The starting design is a 113-residue nanobody set against a DUF1697 domain-containing protein from Secundilactobacillus. Its structures and the effects of every change described here come from a model: they are plausible predictions that no experiment has checked.

Target sequence: MKIMLLRGVNVGGKRRLKMADVRQLFTESGHPEAETIGATGVIIYDDPQEKIEMTLPEDIETLVVDEQVIRQALQALPEWWRQDDGWRHNAIFLLNDVKAEAVMSHVGDLNDEYEAVFLTQNIIFWSSSFADRKGYFKSEYSKLMKNPYYKQMTIRNGNTLEKIIAKIDKMKATK

Starting design: DVQLQASGGGSVQAGGSLRLSCVASQNISKFFLQGWYRQVPGSQRERVALIFRKNTDVAGSVEGRFTISRDNAKNSIYLQMNNLKPEDSAVYYCRADRLHAYWGQGTQVTVSS

A model of the two together, with the target as the first chain:
């Protein structure tokens, strides 16, 4: 299956897009079984031949990710990634063929007391402590908006990837 | 680019000891995870012992017998293996994480009864 990620949808009261309207667009594009996760533009649909063509409302950037990319990323993640340690775990997806290594070349020295980064499948997995405001301001994560590739980033919390796979597995079981 | 060179494997009788070493091409103090995994043919690699941040973690099957350590000055990660059993026979791989997972080439451990 494929996953479409919409950048900047329903963030800060801007670019409001109802997920029911998104599902309708997918239905009209030949994907009536398309499923959404949450309200931030995560759409799962079956397109094994990569033939979907659709026009979203103007200015919405998208990324399409293969199911196996998500599965391989979850398999490659260190054991500590999924532990509840009071840290926030983010997955940063990159648009327009931007490479994770290029993003990281603009990142300073990581502070291992407050953050950890792991790269797999061209996804940046960035964990950071928010329990200590002093730690947050010392982190390279707090500077991410200054990265020259920031407009090419679409960020989800770490649980989103597991939710995607769980939804896909459920969709396949009821087919 | 980080390279890891594993060594110290060999053949030993049950109840014996071995010390594995892994030398990194770069400063390991900047890595937030270092550790050892092992693999028996036809199985997945399994965790043996890890150091991450300020904590160590040792698999239950080797707890009390294996000890992980590091020497930042030598860019080295060690696995002290005591009271070895035939079921500890495997290829042992060192691992270090900074942005990516880096793996050593492996070193064979064979424990005969």
């Amino acid at each position: 299956m494929k996953i479409m990620l919409l950048r900047g949808v329903n963030v800060g009261g801007k670019r409001r897009l109802k997920m029911a309207d998104v599902r309708q667009l997918f239905t009209e594009s030949g994907h009536p079984e398309a499923e959404t996760i949450g309200a931030t533009g995560v759409i799962i649909y079956d397109d094994p031949q990569e033939k979907i063509e659709m026009t979203l409302p103007e200015d919405i950037e998208t990324l399409v990710v293969d199911e196996q990319v998500i599965r391989q990323a979850l398999q490659a993640l260190p054991e500590w990634w999924r532990q509840d340690d009071g840290w926030r775990h983010n997955a940063i997806f990159l648009l327009n063929d931007v490479k994770a290594e290029a993003v990281m070349s603009h990142v300073g020295d990581l502070n291992d007391e407050y953050e950890a980064v792991f790269l797999t499948q061209n996804i940046i997995f960035w964990s950071s402590s928010f329990a200590d405001r002093k730690g947050y301001f010392k982190s390279e994560y707090s500077k991410l908006m200054k990265n020259p590739y920031y407009k090419q980033m679409t960020i989800r919390n770490g649980n989103t990837l597991e939710k995607i796979i769980a939804k896909i597995d459920k969709m396949k079981a009821t087919k | 680019d980080v390279q890891l060179q594993a060594s110290g494997g060999g053949s030993v009788q049950a109840g014996g000891s071995l010390r594995l070493s892994c030398v990194a091409s770069q400063n390991i103090s900047k890595f937030f995870l270092q550790g050892w995994y092992r693999q028996v043919p036809g199985s997945q690699r399994e965790r043996v012992a890890l150091i991450f941040r300020k904590n160590t973690d040792v698999a239950g099957s080797v707890e009390g017998r294996f000890t992980i350590s590091r020497d930042n000055a030598k860019n080295s990660i060690y696995l002290q293996m005591n009271n070895l059993k035939p079921e500890d026979s495997a290829v042992y791989y060192c691992r270090a994480d900074r942005l990516h997972a880096y793996w050593g080439q492996g070193t064979q451990v064979t424990v005969s009864s």

Residues are numbered sequentially along each chain, not by an antibody scheme. The binder's F32 and L33 in CDR1 and F52 in CDR2 gather around the target's W80, while framework Y37 hydrogen-bonds to the target's E79. The binder's R53 lies against target W87 and forms a salt bridge with D85. CDR3 meets the target strand that carries V117, F118 and L119. Each trial alters the incumbent, the best design so far, and is judged against it.

## Trial 1: F32R+D97H+L99S

F32R+D97H+L99S is predicted to be harmful. In the incumbent, the binder's F32 rests on target W80, A116 and V117, its D97 on F118, and its L99 on M104, V117 and L119. The variant has no reliable pose. Putting charged or polar groups on these mostly hydrophobic surfaces is a likely cause, though no single change can be blamed.

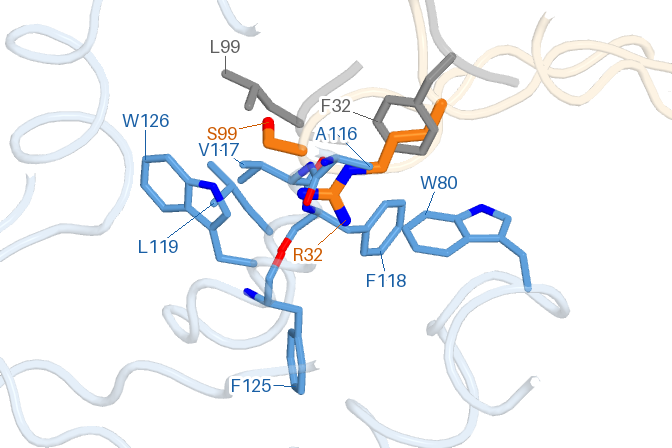
F32R and L99S overlaid on the incumbent's pose near target W80, V117 and L119, with old side chains gray, new ones orange and target residues blue. Here and below, any dashes link polar atoms that lie close in one sampled model; the description keeps to bonds found in a majority of the models.

## Trial 2: R53F+K54N+L99F

The combination R53F+K54N+L99F is expected to be harmful. The binder's R53 loses the charge that pairs with target D85, K54 only grazes target E113 to begin with, and position 99 gains bulk beside target M104, V117 and L119. The model cannot place the variant with confidence, and the three effects cannot be separated.

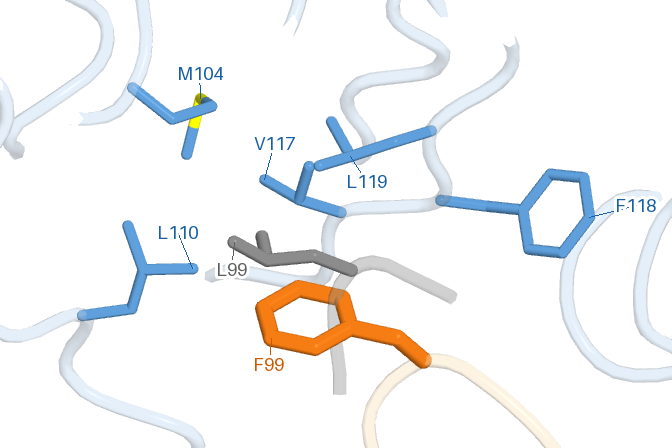
L99F beside target M104, L110, V117 and L119.

## Trial 3: D97V

D97V is predicted to be helpful. The aspartate packs against target F118 alone, whereas valine also reaches P78 and W80, and the binder's F52 gains contact with target W87. A small nonpolar side chain plausibly fits well among these three rings without the cost of stripping water from a charge. D97V enters the incumbent.

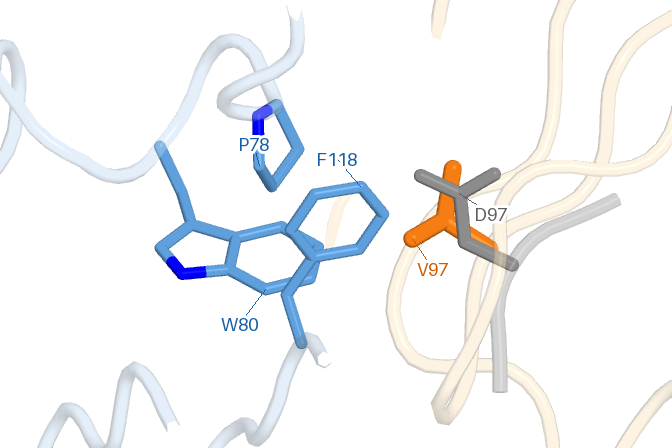
D97V among target P78, W80 and F118.

## Trial 4: R53T

The prediction for R53T is strongly harmful. In the incumbent, the arginine lies against target W87; with threonine, no dependable pose emerges. Arginine can lay its long chain and flat, charged tip along an aromatic ring, and threonine is probably too short to substitute.

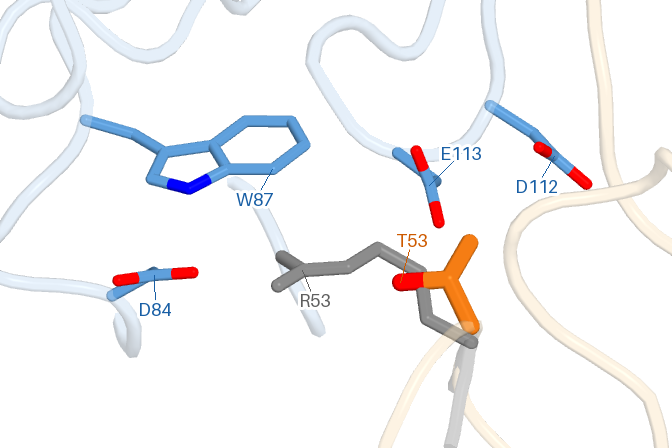
R53T overlaid on the incumbent's pose near target W87, D112 and E113.

## Trial 5: F32L

F32L is predicted to be harmful. The incumbent's phenylalanine spans target W80, L110, D112, E115, A116 and V117, of which leucine keeps only W80, D112 and A116. The binder's F52 also leaves target W87. New polar links, from binder R95 to the target's A76 backbone and from binder R98 to D112, do not compensate. The site appears to need the breadth of a ring.

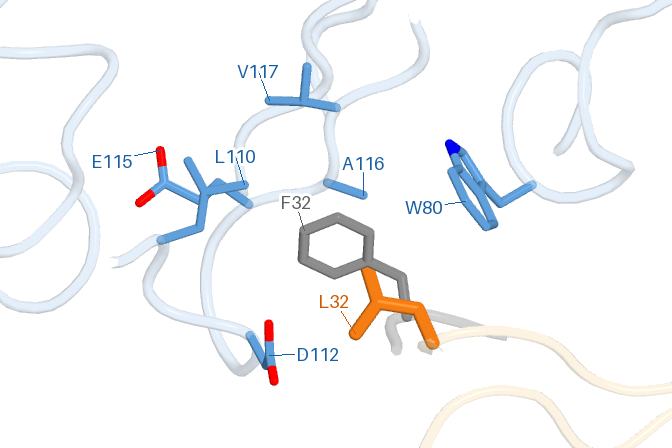
F32L with target W80, L110, D112, A116 and V117.

## Trial 6: F32Y

F32Y comes out as very harmful in the prediction. Tyrosine keeps the ring that fits between target W80, L110 and V117, yet the model finds no convincing pose. The only addition is a hydroxyl, which suggests that the site lacks either room or a hydrogen-bond partner for it.

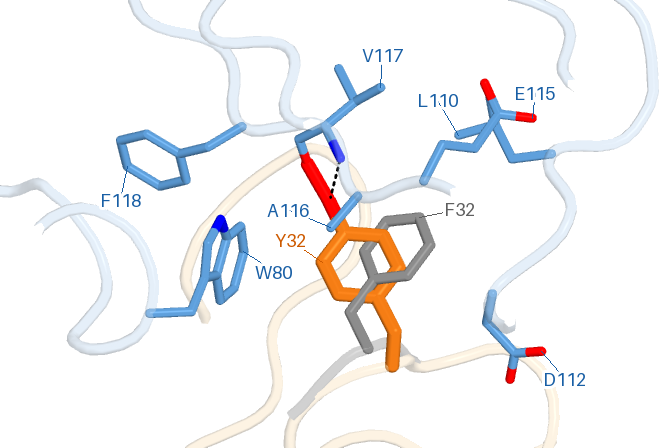
F32Y near target W80, L110, A116 and V117.

## Trial 7: H100Y

The model predicts H100Y to be helpful. Histidine rests on target L119. Tyrosine keeps that contact, packs against target E101 and hydrogen-bonds to it, although the binder's F52 slips off target W87. Here the hydroxyl has a carboxylate within reach, which probably explains the gain. H100Y is carried forward alongside D97V.

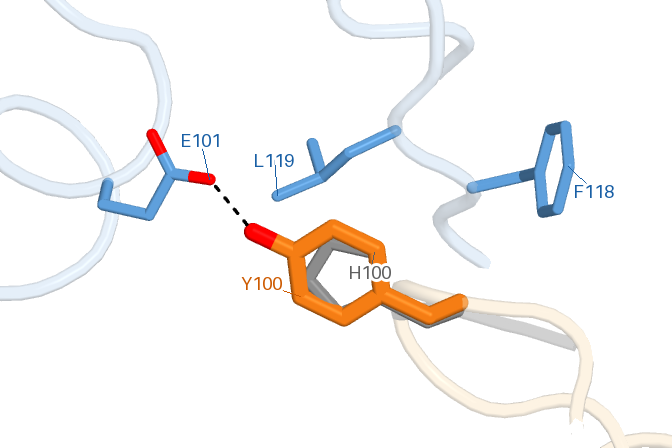
H100Y beside target E101 and L119.

## Trial 8: L99F

On its own, L99F is predicted to be harmless, bringing no real gain or loss. Both residues pack on target V117 and L119 and form backbone hydrogen bonds with them. Phenylalanine extends to M104 and L110 as well, but the binder's Y100 stops packing on target E101, and the two effects may cancel. The incumbent keeps leucine.

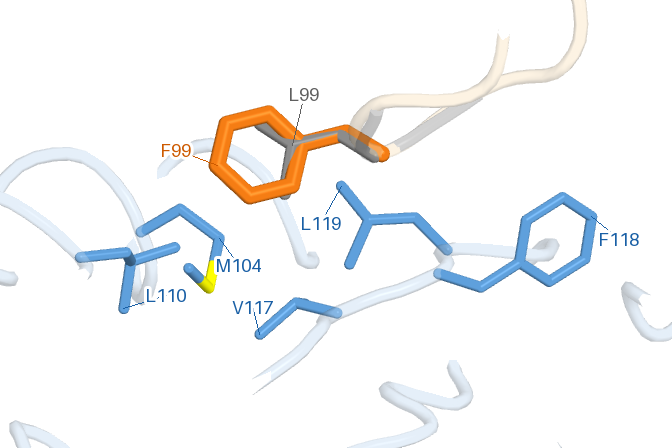
L99F with target M104, L110, V117 and L119.

## Trial 9: A101L

A101L is expected to be severely harmful. The binder's alanine only brushes target F118, and the leucine variant cannot be placed reliably. So light a contact does not explain the loss. Leucine may crowd the interface or disturb the shape of CDR3.

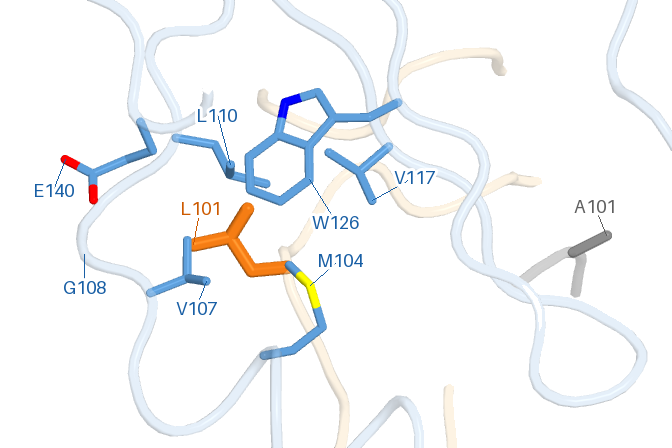
A101L overlaid on the incumbent's pose, with target M104, L110, V117 and W126 drawn.

## Trial 10: R98L

For R98L, the predicted effect is strongly harmful. The arginine barely reaches target L110 and V117, and although leucine might seem a natural match for those hydrophobic residues, the variant has no trustworthy pose. The contacts offer no clear reason.

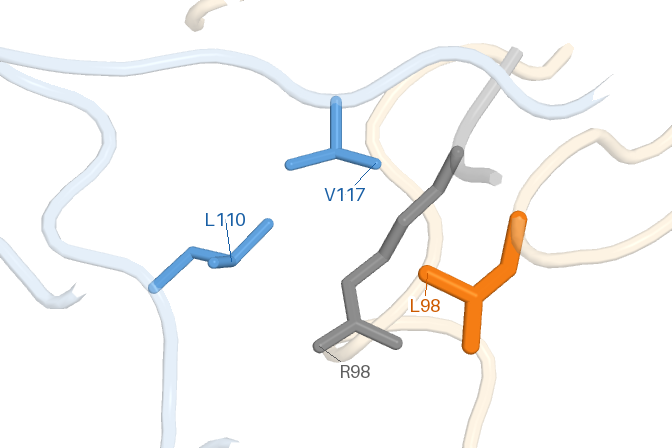
R98L near target L110 and V117.

## Trial 11: R98Y

R98Y is predicted to be harmless, leaving the design about level. Tyrosine turns arginine's glancing touch on target L110 into proper packing, while the binder's Y100 loses its packing on target E101. Position 98 therefore seems not to require a positive charge. Arginine and tyrosine share length and a polar tip, which leucine lacks, and that may be what matters. R98 stays.

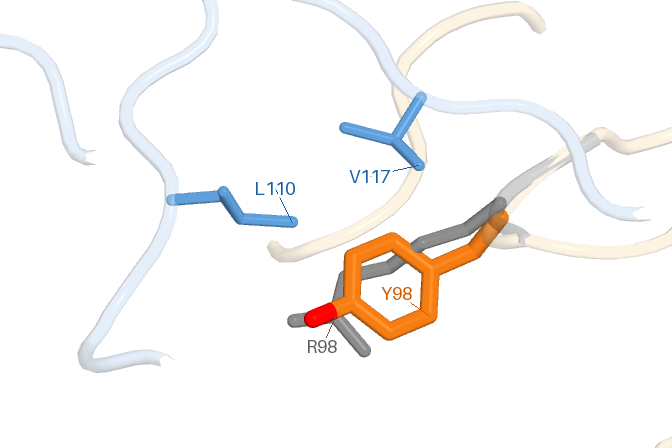
R98Y near target L110 and V117.

## Trial 12: L33E+V97D+L99F

Together, L33E+V97D+L99F are predicted to be helpful. Where the binder's L33 only packs on target W80, glutamate lies against E79 and W80 and hydrogen-bonds to their backbone. The restored D97 packs on target P78 and F118 and now hydrogen-bonds to W80. F99 again adds target M104 and L110.

The surroundings shift too. The binder's R47 meets target E79, F52 returns to W87, and R95 bonds to the A76 backbone. Meanwhile, the binder's F32 loses target W80 and D112, and Y37 loses its bond to E79.

L99F alone is neutral and valine earlier outperforms aspartate, so L33E is a tempting explanation, but no variant isolates it. The lesson may be that a residue's value depends on its neighbors. All three changes pass into the incumbent.

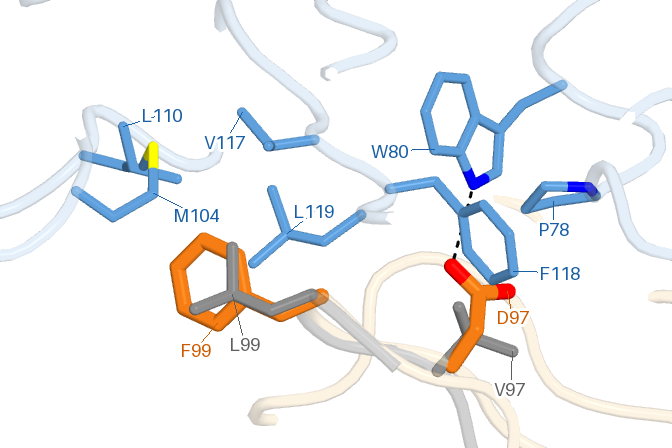
L99F and V97D with target P78, W80, M104, L110, F118 and L119.

## Trial 13: E33P+F52I+Y100F

E33P+F52I+Y100F is predicted to be very harmful, and the model settles on no pose. The binder loses the carboxylate that bonds to the backbone of target E79 and W80, the ring that spans W80, W87 and A116, and the hydroxyl available to E101. Proline also constrains the binder's backbone. Any of these could contribute.

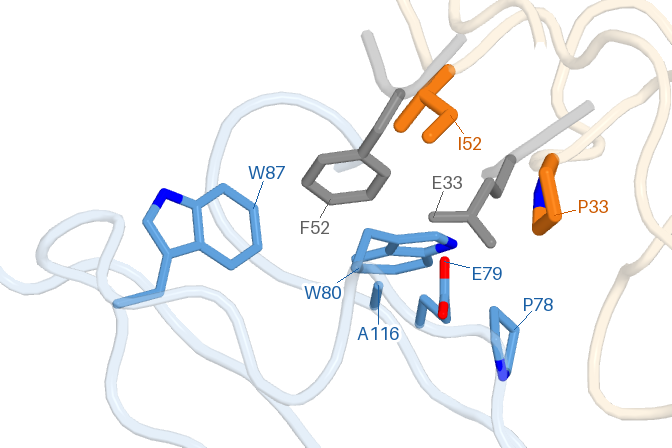
E33P and F52I near target E79, W80, W87 and A116.

## Trial 14: E33R

Reversing the charge with E33R is expected to be highly harmful. Glutamate can accept hydrogen bonds from the backbone amides of target E79 and W80, whereas arginine's side chain is a donor, and its variant has no reliable pose. Although target E79 is acidic, the backbone at this spot seems to matter more than the nearby charge.

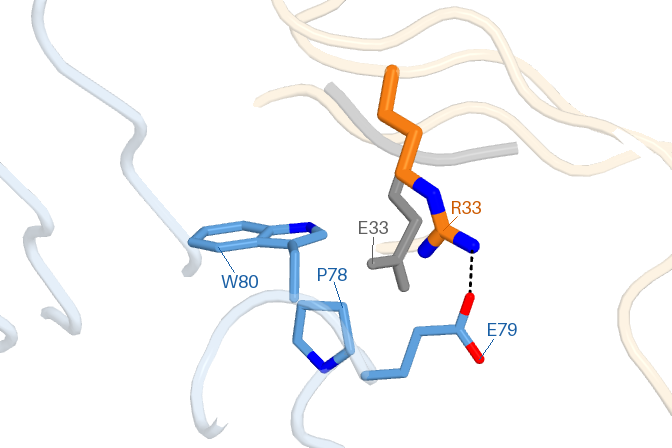
E33R beside target P78, E79 and W80.

## Trial 15: F32I

The model finds F32I strongly harmful. Phenylalanine covers target L110, A116 and V117, while isoleucine reaches only D112 and A116. The damage spreads: the binder's F52 loses target W87 and A116, and F99 loses its backbone bond to V117. This suggests that the ring at position 32 helps seat both neighboring loops.

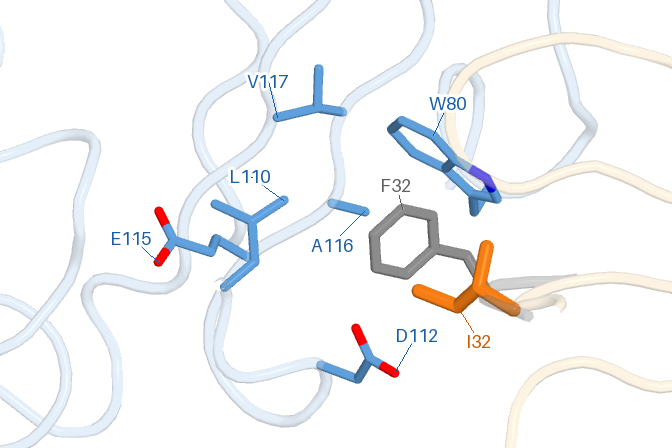
F32I with target L110, D112, A116 and V117.

## Trial 16: L50P+D97N+F99S

L50P+D97N+F99S is predicted to be severely harmful. Proline replaces a binder leucine that rests on target E79, asparagine neutralizes the aspartate bonded to target W80, and serine is too small to cover target M104, L110, V117 and L119. No credible pose results. Lost packing and a distorted binder backbone are both possible causes.

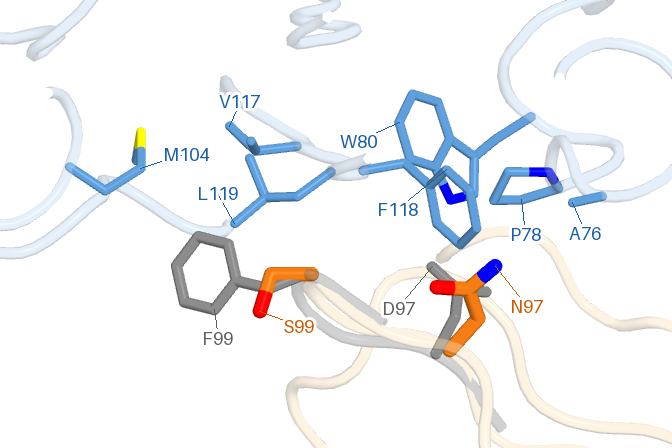
F99S and D97N overlaid on the incumbent's pose near target P78, W80, M104, V117 and F118.

## Trial 17: F52H

With F52H, the predicted effect is harmful. Phenylalanine bridges target W80, W87 and A116, but histidine holds only W80. The binder's F32 regains contact with target W80 without making up the difference. A smaller, more polar ring apparently fills this hydrophobic space less well.

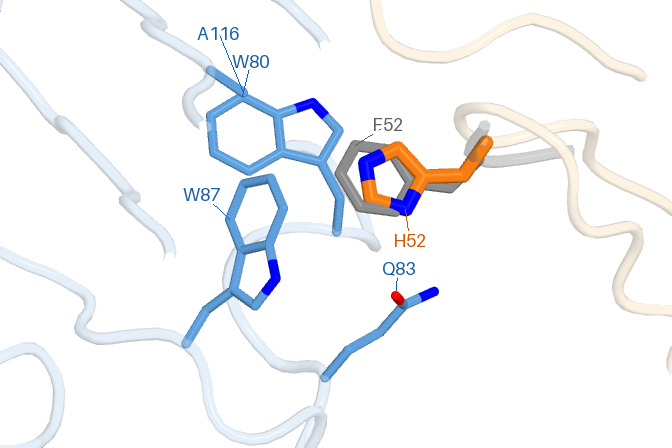
F52H among target W80, W87 and A116.

## Trial 18: F52M+F99M+Y100D

F52M+F99M+Y100D is expected to be very harmful. Flexible methionines replace the binder's rings on the target's W80/W87 and M104/L110 patches, and aspartate brings a like charge toward target E101, where tyrosine makes a hydrogen bond. The model cannot position this variant reliably, and each change's share is unknown.

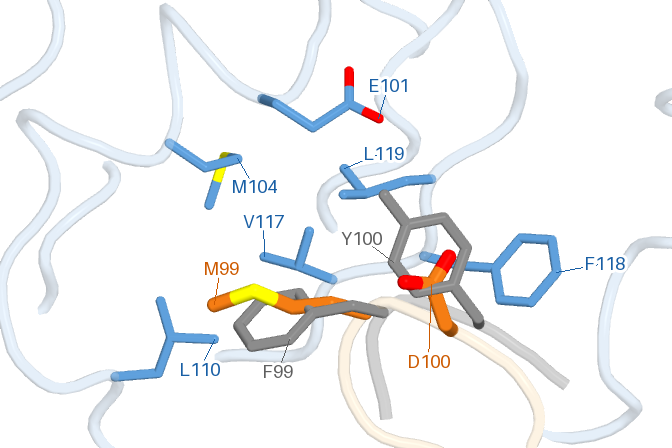
F99M and Y100D near target E101, M104, L110, V117 and L119.

## What this target wants from a binder

The best design overall comes from trial 12 and is predicted to be far better than the start, with a confidently modeled interface. It carries L33E, L99F and H100Y, with position 97 back at its original aspartate.

Final design: DVQLQASGGGSVQAGGSLRLSCVASQNISKFFEQGWYRQVPGSQRERVALIFRKNTDVAGSVEGRFTISRDNAKNSIYLQMNNLKPEDSAVYYCRADRFYAYWGQGTQVTVSS

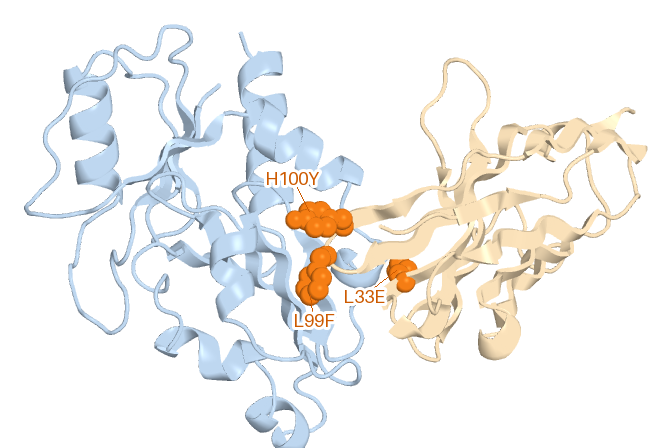
The final complex, with the target pale blue, the binder pale orange and the side chains that differ from the start as orange spheres.

The predictions favor a hydrophobic center built on phenylalanine at binder position 32, against target L110, A116 and V117, and at position 52, against W80, W87 and A116. Position 99 accepts leucine or phenylalanine, whose backbone pairs with the target strand at V117 and L119.

Around that center, they favor well-placed polar groups: glutamate at 33 for the backbone of target E79 and W80, arginine at 53 for W87 and D112, and tyrosine at 100 for E101. Binder position 97 suits valine in the early setting and aspartate, bonded to target W80, in the final one. Position 98 takes tyrosine or arginine, the latter ending in a salt bridge with target D112, and alanine is the safer choice at 101.

The predictions argue against aliphatic side chains or an added hydroxyl at binder position 32, arginine at 33, histidine at 52, threonine at 53, and leucine at 98 or 101. Added hydrophobicity alone is not enough on this surface, where a side chain's shape and hydrogen-bonding partners appear to count as much.